# Antibody Fv variants against a bacterial FMN-binding protein

The target was a bacterial pyridoxamine 5'-phosphate oxidase-related FMN-binding protein.

Target sequence: MREVIDFLRANSTVFLATSDKGAARVRPFQFQFEQDGRLWFCTAKSKETYAQLKADNRLELSCCSKDMVTLRLAGTAVLEDDPAVKKRILDGNALVRSIYGAPDNPDFTTFSIDHGRAILFDFSGNPPKTFTF

Starting Fv, numbered sequentially along each chain: VH: EVQLVESGGGLVQPGRSLRLSCTASGFDFDDYDMDWVRQAPGKGLEWVAEIFIKTFNYHTEYAESVKGRFTISRDDSKSIVYLQMNSLRTEDTALYYCTRDPWSYTRRSSGDRENVWGKGTTVTVSS VL: DIQMTQSPSSVSASVGDRVTITCRASQSIFNNLNWYQQKPGKAPKLLIYKASNLASGVPSRFSGSGSGTDFTLTISSLQPEDFASYFCQQYDIAPYTFGGGTKVEME

Modelled complex:
């Protein structure tokens, strides 16, 4: 997982796929950090992504470096309002802070990916690297 | 009821081949990655191979001790995992378990984690 | 490959004792560690996943702790049914290696 987390830190804008009654939906999301073996993100309760993850918590994300190293990660979301995690996100991310202001904003929420599998692939001719968490 | 039933074990000479099968029932087979784990008589556990679900193009991983000799595969329409074992050696003698990863790609967030094992099938490689 | 060094290889203990088993990974595996129990003639049973989470139906006398490279399984008050072998397994990166095992036996 070290390589996956380092890759997400370097390529923190990911394309997050969700299910909407069987239809695929995708949009960009910002990886915040790894904590307690979980990959943390934030969103708004008013957004369609939140409703989609609440109805079906399966997700997949992808991101790609300039060197064409590609991450695919499949897992499930755990939706929760952890005040400490919300504060950590706001403290570490000025853009998120400019949108939501404070941890007690009722629209501001978090989710984590607590289990999944990841594959790192490049064009080196080496086999893909696989990870679980 | 969730079950994994292995078959195809037996006594074979070194250099020969066997194909193990693992029949799954009672769960949505194509949502789970599947593994083979072996245990030599009186010894510890050794992970052998894994095959991912179709979403990951059935990606496979192998222990170094079996790489190039063993091939894991799956048939989602029959809910079966296979282990093709070629160029068998005496050190491959073991009880071979089929296991289901405790993680479901379709499972909603919950507290339940269940790693399912079969009873195993015995492979004996001897002259 | 990540080596998993499990100790001790065996423990002699009595009913009611506190038993501690350790597992060390050759590199950080975060908390991607399972603990299994295996009784003679039976398949292994998952006790702990993600280093510290109890699997379904596992008694609360079992607990797991640690992260990074050093992990511990604790049985707070040993019961007669707990005499068995115990294995750790890392699942951070393939190959998903097991520790060598710890046999817990009656004193």
């Amino acid at each position: 997982m070290r390589e996956v987390i380092d890759f997400l830190r370097a390529n923190s804008t990911v394309f997050l796929a969700t299910s909407d009654k069987g239809a695929a939906r995708v949009r960009p999301f910002q990886f915040q950090f790894e904590q307690d073996g979980r990959l943390w993100f934030c969103t708004a309760k008013s957004k369609e992504t939140y409703a989609q993850l609440k109805a079906d918590n399966r997700l997949e994300l992808s991101c790609c470096s300039k060197d064409m190293v590609t991450l695919r990660l499949a897992g499930t979301a755990v939706l929760e309002d952890d005040p400490a995690v919300k504060k950590r996100i706001l403290d570490g991310n000025a853009l998120v802070r400019s949108i939501y202001g404070a941890p007690d904003n009722p629209d501001f929420t978090t989710f984590s990916i607590d289990h999944g599998r990841a594959i790192l692939f490049d064009f080196s001719g080496n086999p893909p690297k696989t990870f679980t968490f | 009821e969730v079950q994994l039933v292995e078959s195809g074990g037996g006594l074979v000479q070194p250099g020969r081949s066997l194909r193990l099968s693992c029949t799954a029932s009672g769960f949505d087979f194509d949502d789970y990655d599947m593994d083979w784990v072996r245990q030599a008589p009186g010894k510890g556990l050794e992970w052998v191979a894994e095959i991912f679900i179709k979403t990951f193009n059935y990606h496979t991983e192998y222990a170094e001790s079996v790489k190039g000799r063993f091939t894991i595969s799956r048939d989602d329409s029959k809910s079966i995992v296979y282990l093709q074992m070629n160029s068998l050696r005496t050190e491959d003698t073991a009880l071979y378990y089929c296991t289901r990863d405790p993680w479901s790609y379709t499972r909603r967030s919950s507290g339940d984690r269940e790693n399912v094992w079969g009873k195993g099938t015995t492979v004996t490689v001897s002259s | 490959d990540i080596q998993m060094t499990q100790s001790p290889s065996s423990v002699s203990a009595s009913v009611g004792d506190r038993v501690t088993i350790t597992c060390r990974a050759s590199q950080s595996i975060f908390n991607n560690l399972n603990w299994y129990q295996q009784k003679p003639g039976k398949a292994p049973k998952l006790l702990i996943y993600k280093a510290s989470n109890l699997a379904s139906g596992v008694p609360s006398r079992f607990s797991g702790s640690g992260s990074g490279t050093d992990f511990t399984l604790t049985i707070s008050s040993l019961q007669p049914e707990d005499f068995a072998s115990y294995f750790c397994q890392q699942y951070d990166i393939a190959p998903y290696t097991f520790g060598g095992g710890t046999k817990v036996e009656m004193e």

All structures and outcomes here were predicted rather than measured, and real binding may differ.

## 1. Heavy W103Q / light N32Y

Heavy W103Q in CDR-H3, combined with light N32Y in CDR-L1, ranked far worse than the starting Fv, which remained the reference. Heavy Trp103 had rested against target Gly75 and His115, while light Asn32 had hydrogen-bonded to the backbone of target Thr132 and touched Phe133. The mutant could not be placed reliably on the target. Losing the broad indole or crowding the asparagine's site could each have hurt, but the two were not tested separately.

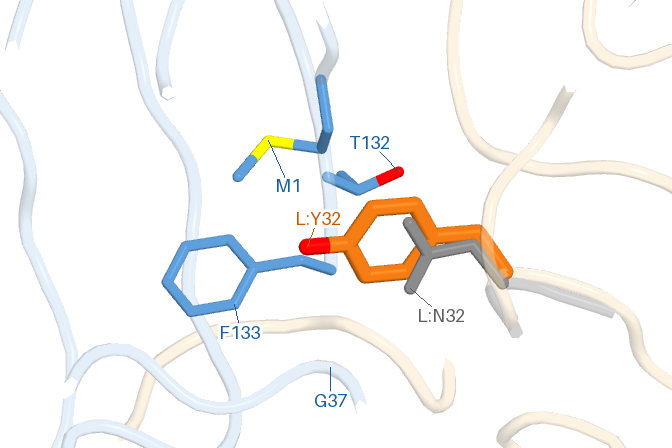
Light N32Y laid onto the reference pose, with the old side chain gray, the new one orange, and target Met1, Gly37, Thr132 and Phe133 blue. These views use one predicted model apiece and draw its polar contacts as dashes; the text counts only contacts that most of the models share.

## 2. Heavy F52D

With heavy F52D in CDR-H2, the modelled interface deteriorated sharply. Heavy Phe52 had lain against target Arg117, Ile119 and Thr130, all strand residues. Aspartate might seem a natural partner for the arginine, but no dependable binding mode emerged. A small charged group probably could not replace the ring's nonpolar surface.

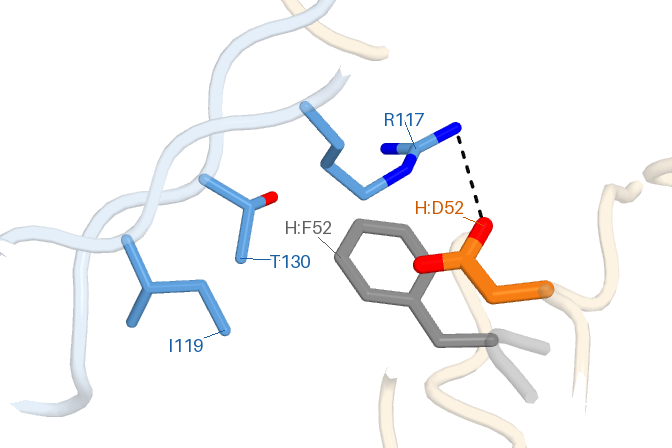
Heavy F52D beside target Arg117, Ile119 and Thr130.

## 3. Heavy R113L

Heavy R113L in CDR-H3 ranked about level with the reference and was not kept. Heavy Arg113 had hydrogen-bonded to target His115 and packed against it, whereas leucine made no consistent contact. The arginine's interactions apparently contributed little, as can happen when water competes for the same polar groups.

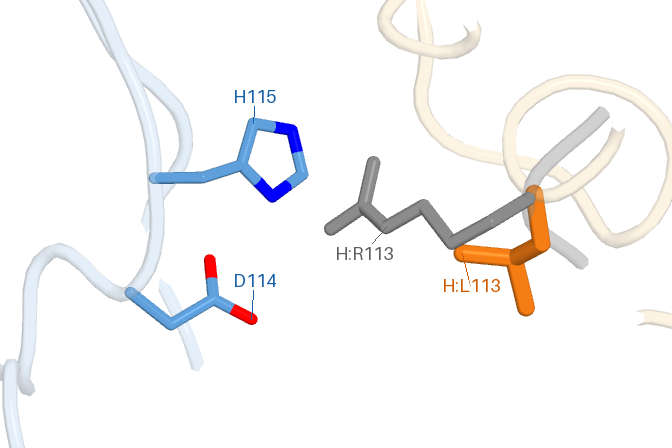
Heavy R113L with target Asp114 and His115.

## 4. Light K50P

Light K50P in CDR-L2 was expected to reduce affinity greatly. Light Lys50 had donated a hydrogen bond to the backbone of target Asp114 and leaned on His115. The mutant's placement was too uncertain to assign contacts. Proline cannot supply that bond and also restricts the backbone, so lost reach and a distorted loop were both plausible causes.

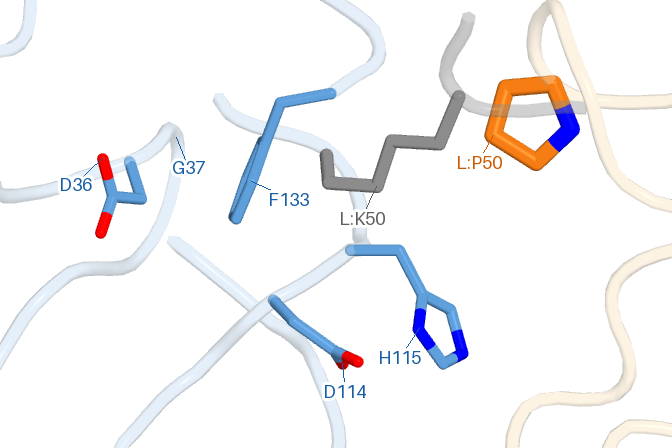
Light K50P near target Asp36, Gly37, Asp114, His115 and Phe133.

## 5. Light K50T/A94N

The light K50T/A94N mutant, altered in CDR-L2 and CDR-L3, ranked far worse. It yielded no trustworthy complex. Light Ala94 had only grazed target Thr130, while light Lys50 had reached the backbone of target Asp114. Threonine was probably too short to do the same, consistent with the proline result, although the new asparagine may have shared the blame.

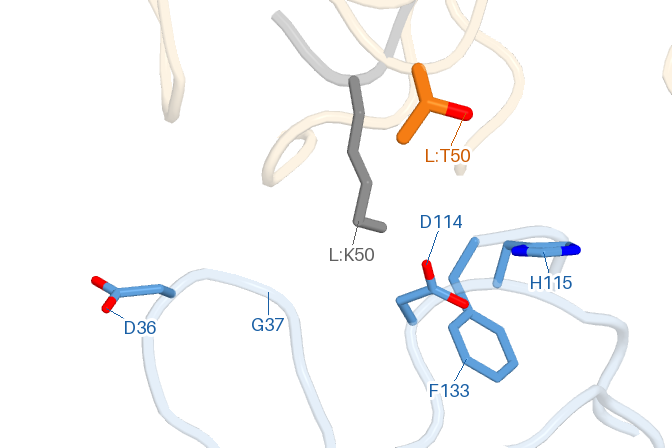
Light K50T near target Asp36, Gly37, Asp114, His115 and Phe133.

## 6. Heavy E50D / light S28F

Pairing heavy E50D in CDR-H2 with light S28F in CDR-L1 gave a mutant that ranked worse. Heavy Glu50 had formed a salt bridge with target Arg117, and light Ser28 had lacked a regular target partner. Aspartate keeps the charge but is one methylene shorter, which may have strained the bridge. With no reliable pose, an effect of the added phenylalanine could not be excluded.

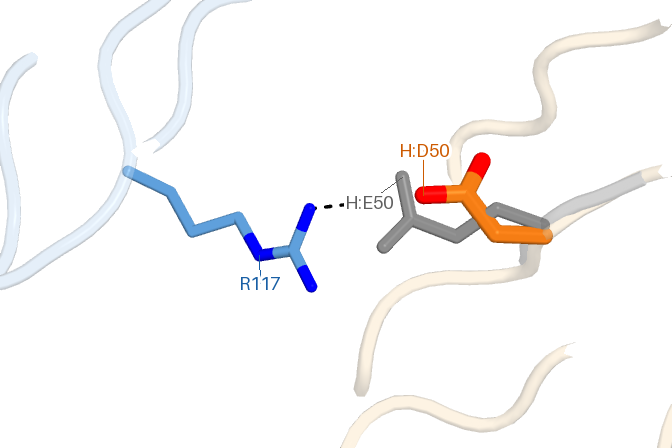
Heavy E50D with target Arg117.

## 7. Heavy Y105E

A large drop in affinity was predicted for heavy Y105E in CDR-H3. Heavy Tyr105 had packed against target Ala74 and Arg117 and hydrogen-bonded to the latter. Where the glutamate would sit remained unclear. As at heavy position 52, an acid was a poor substitute for a ring beside this arginine, suggesting that charge could not make up for lost packing.

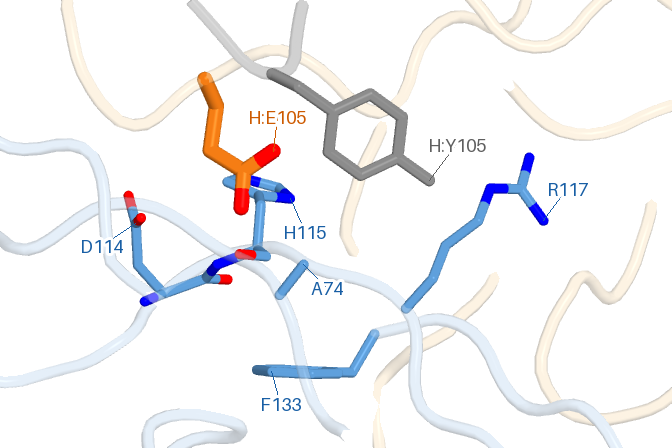
Heavy Y105E overlaid on the reference pose, with target Ala74, Asp114, His115, Arg117 and Phe133.

## 8. Heavy F56R

Heavy F56R in CDR-H2 ranked far below the reference. Heavy Phe56 had covered target Ala74 and Ile119, a small hydrophobic patch, and the mutant had no well-defined docking position. Target Arg72 and Arg117 lay nearby, so another positive charge was probably unwelcome, on top of the loss of the ring.

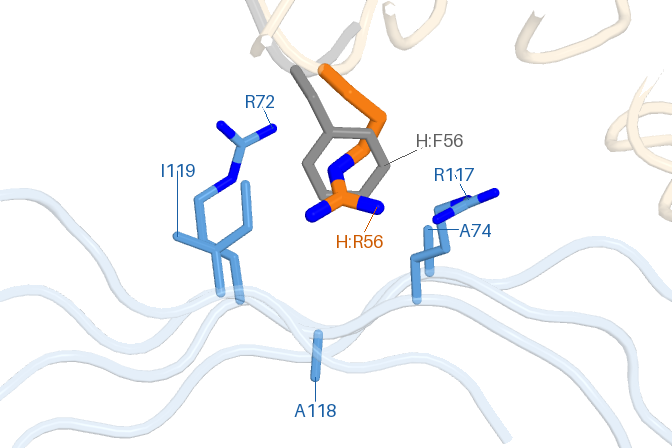
Heavy F56R laid onto the reference pose among target Arg72, Ala74, Arg117, Ala118 and Ile119.

## 9. Heavy R113Y

The ranking hardly moved with heavy R113Y, and the reference stood. Tyrosine did not take over the arginine's contacts with target His115, and the backbone hydrogen bond from light Tyr91 to target Thr132 also disappeared. Together with the leucine result, this suggested that heavy position 113 tolerated quite different side chains.

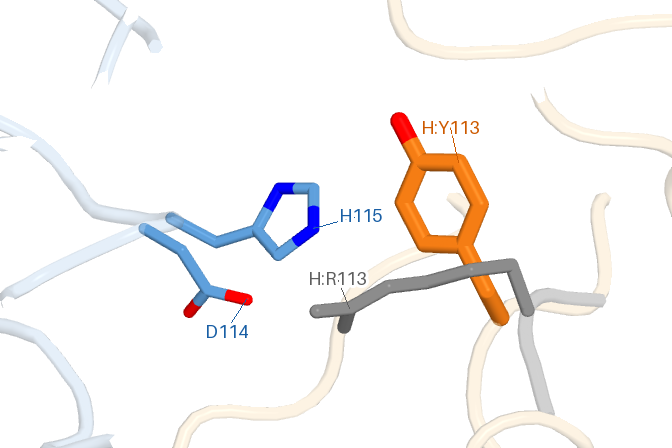
Heavy R113Y with target Asp114 and His115.

## 10. Heavy R107S / light F30L

Heavy R107S in CDR-H3 plus light F30L in CDR-L1 left predicted affinity about the same, and neither was retained. Heavy Arg107 had only brushed target Asn57 and Thr76, and serine still brushed Asn57. Light Phe30 had contacted target Met1, Arg2, Ile5 and Glu34, of which leucine kept Met1 and Arg2. A smaller hydrophobic residue seemed adequate at the target's N-terminus, at least in this pairing.

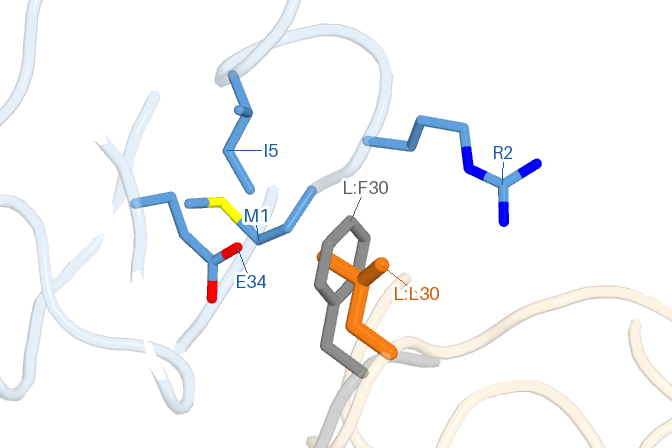
Light F30L beside target Met1, Arg2, Ile5 and Glu34.

## 11. Heavy F56L

The modelled interface deteriorated severely with heavy F56L. No convincing pose showed whether leucine could reach target Ala74 and Ile119 as phenylalanine had. Since leucine is also nonpolar, hydrophobicity alone appeared insufficient here. The size or flat face of the ring probably mattered.

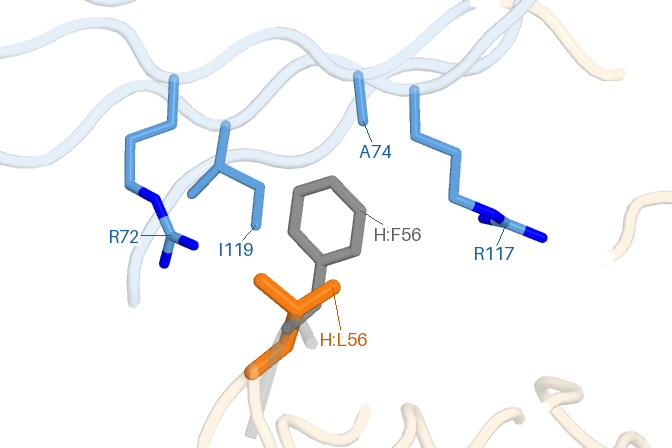
Heavy F56L with target Arg72, Ala74, Arg117 and Ile119.

## 12. Light A94L

Light A94L in CDR-L3 ranked far better and became the reference. Where alanine had scarcely reached target Thr130, leucine packed against it, and the two residues formed a backbone-to-backbone hydrogen bond. The larger side chain may have settled the loop against this target strand. Light Tyr96 also gained packing against target Thr132, although heavy His59 lost its packing with target Thr130 and light Asn32 lost its bond to the target Thr132 backbone.

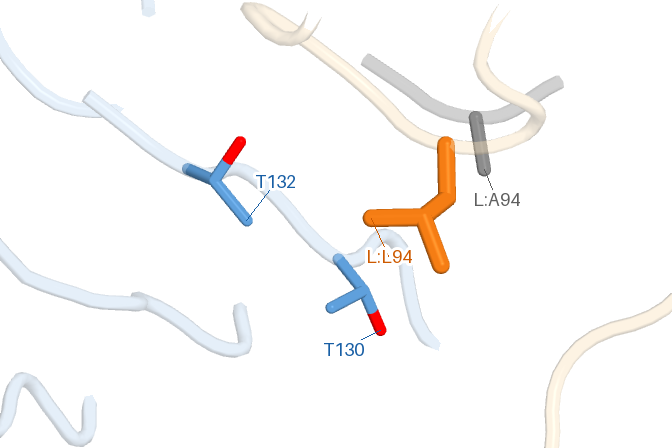
Light A94L beside target Thr130 and Thr132.

## 13. Heavy F56Q

Made on the new reference, heavy F56Q was expected to reduce affinity substantially. Heavy Phe56 had contacted target Arg72 as well as Ala74 and Ile119 in this background, but the glutamine mutant could not be positioned with confidence. Charged, aliphatic and neutral polar replacements had now all fared badly, pointing to the missing aromatic ring as the common cause.

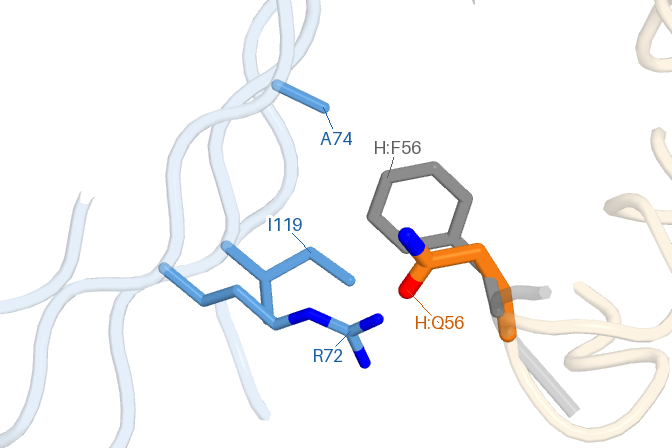
Heavy F56Q superimposed on the reference pose, with target Arg72, Ala74 and Ile119.

## 14. Light Y91I

The light Y91I change in CDR-L3 ranked far worse. Light Tyr91 had packed against target Thr132 and Phe133 and used its own backbone to hydrogen-bond to Thr132. The mutant's contacts were unresolved. Isoleucine retains the backbone groups, but its shorter, beta-branched side chain may have fitted poorly against the end of the target strand.

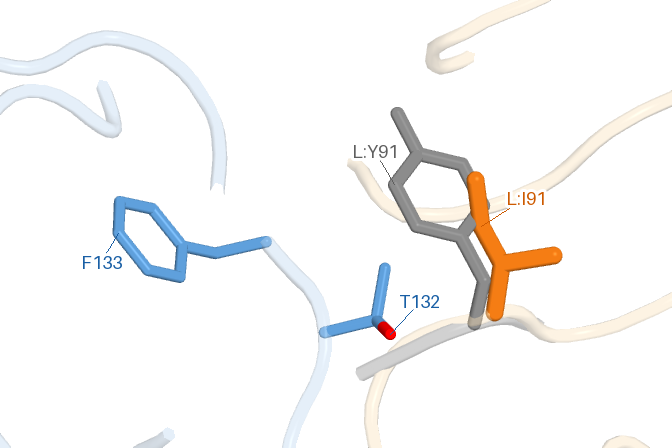
Light Y91I with target Thr132 and Phe133.

## 15. Heavy I53D

With heavy I53D in CDR-H2, the modelled interface improved, and the change joined light A94L in the reference. Heavy Ile53 had made no lasting target contact, whereas aspartate formed a salt bridge with target Arg117. Heavy Thr55 gained a hydrogen bond to that arginine, heavy Phe56 packed against it, and heavy His59 reached target Ile119.

In exchange, target Arg117 lost its salt bridges to heavy Glu50 and Asp101 and its hydrogen bond to light Tyr96. The benefit therefore seemed to come from rearranging the arginine's partners. Unlike heavy F52D and Y105E, this change added an acid without sacrificing a ring.

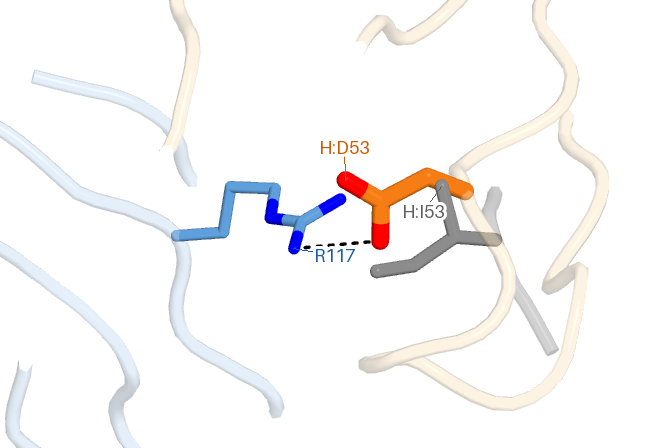
Heavy I53D with target Arg117.

## 16. Heavy F52D / light Y96Q

Heavy F52D together with light Y96Q in CDR-L3 ranked far worse than the updated reference. Heavy Phe52 had lain against target Arg117 and Thr130, and light Tyr96 had both touched and hydrogen-bonded to target Thr132. No credible complex was obtained. Heavy F52D alone had been very damaging earlier and might have accounted for this result, leaving the effect of light Y96Q unknown.

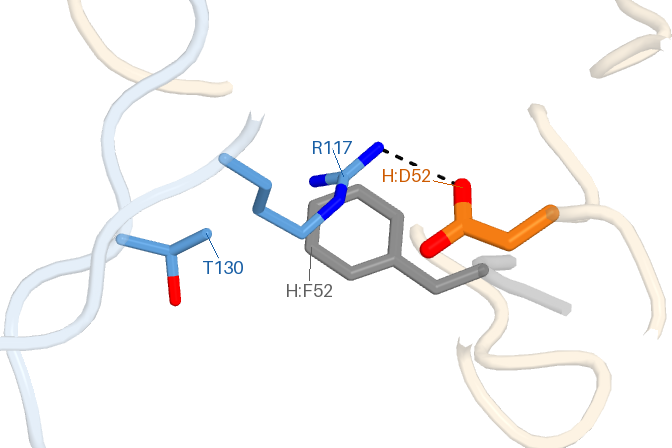
Heavy F52D beside target Arg117 and Thr130.

## 17. Heavy T55G/F56W

Heavy T55G/F56W in CDR-H2 was expected to enhance affinity, and both changes were kept. Heavy Gly55 preserved the backbone hydrogen bond to target Arg72 but gave up threonine's bond to target Arg117. Heavy Trp56 covered target Arg72, Ala74, Arg117 and Ile119, as phenylalanine had, though no longer Ala118. Elsewhere, light Lys50 gained a bond to the backbone of target Gly37.

The contacts alone did not clearly explain the gain. The broader indole may have fitted the patch better, or glycine may have relaxed the loop, but neither change was tested alone.

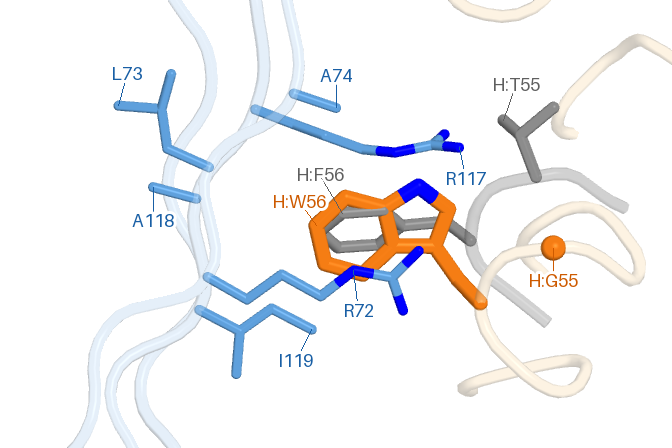
Heavy T55G/F56W with target Arg72, Leu73, Ala74, Arg117, Ala118 and Ile119.

## What the predictions favored

The best design carried light A94L and heavy I53D/T55G/F56W. It ranked far better than the start, and its interface was predicted with confidence.

Its sequence: VH: EVQLVESGGGLVQPGRSLRLSCTASGFDFDDYDMDWVRQAPGKGLEWVAEIFDKGWNYHTEYAESVKGRFTISRDDSKSIVYLQMNSLRTEDTALYYCTRDPWSYTRRSSGDRENVWGKGTTVTVSS VL: DIQMTQSPSSVSASVGDRVTITCRASQSIFNNLNWYQQKPGKAPKLLIYKASNLASGVPSRFSGSGSGTDFTLTISSLQPEDFASYFCQQYDILPYTFGGGTKVEME

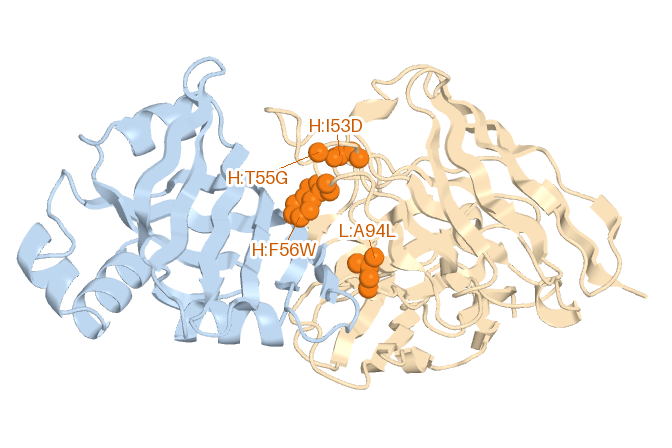
The whole final complex, with the target pale blue, the binder pale orange and side chains that differ from the start as orange spheres.

Around target Arg117 and the neighboring Ala74/Ile119 patch, the predictions favored aromatic side chains: phenylalanine at heavy 52, tyrosine at heavy 105, and a ring at heavy 56, best as tryptophan paired with Gly55. Acids suited the positions around those rings. Heavy Asp53 helped when introduced, although in the final model the steady salt bridge to target Arg117 came from heavy Asp33.

Along the target's terminal strand, Thr130 to Phe133, they favored backbone hydrogen bonds supported by side-chain packing from light Tyr91, Asp92 and Leu94. Leucine in place of alanine at light 94 gave the largest step up. A long hydrogen-bond donor, light Lys50, suited the backbone of target Gly37 and Asp114. Heavy Trp103 and light Asn32 also looked worth preserving, though they were only changed together.

Heavy 113 tolerated substitution, as did heavy 107 and light 30 as a pair. The changes to avoid, by these predictions, were shortening light Lys50 and trading the central aromatic rings for charged, polar or aliphatic side chains, even where a nearby target arginine made an acid look attractive.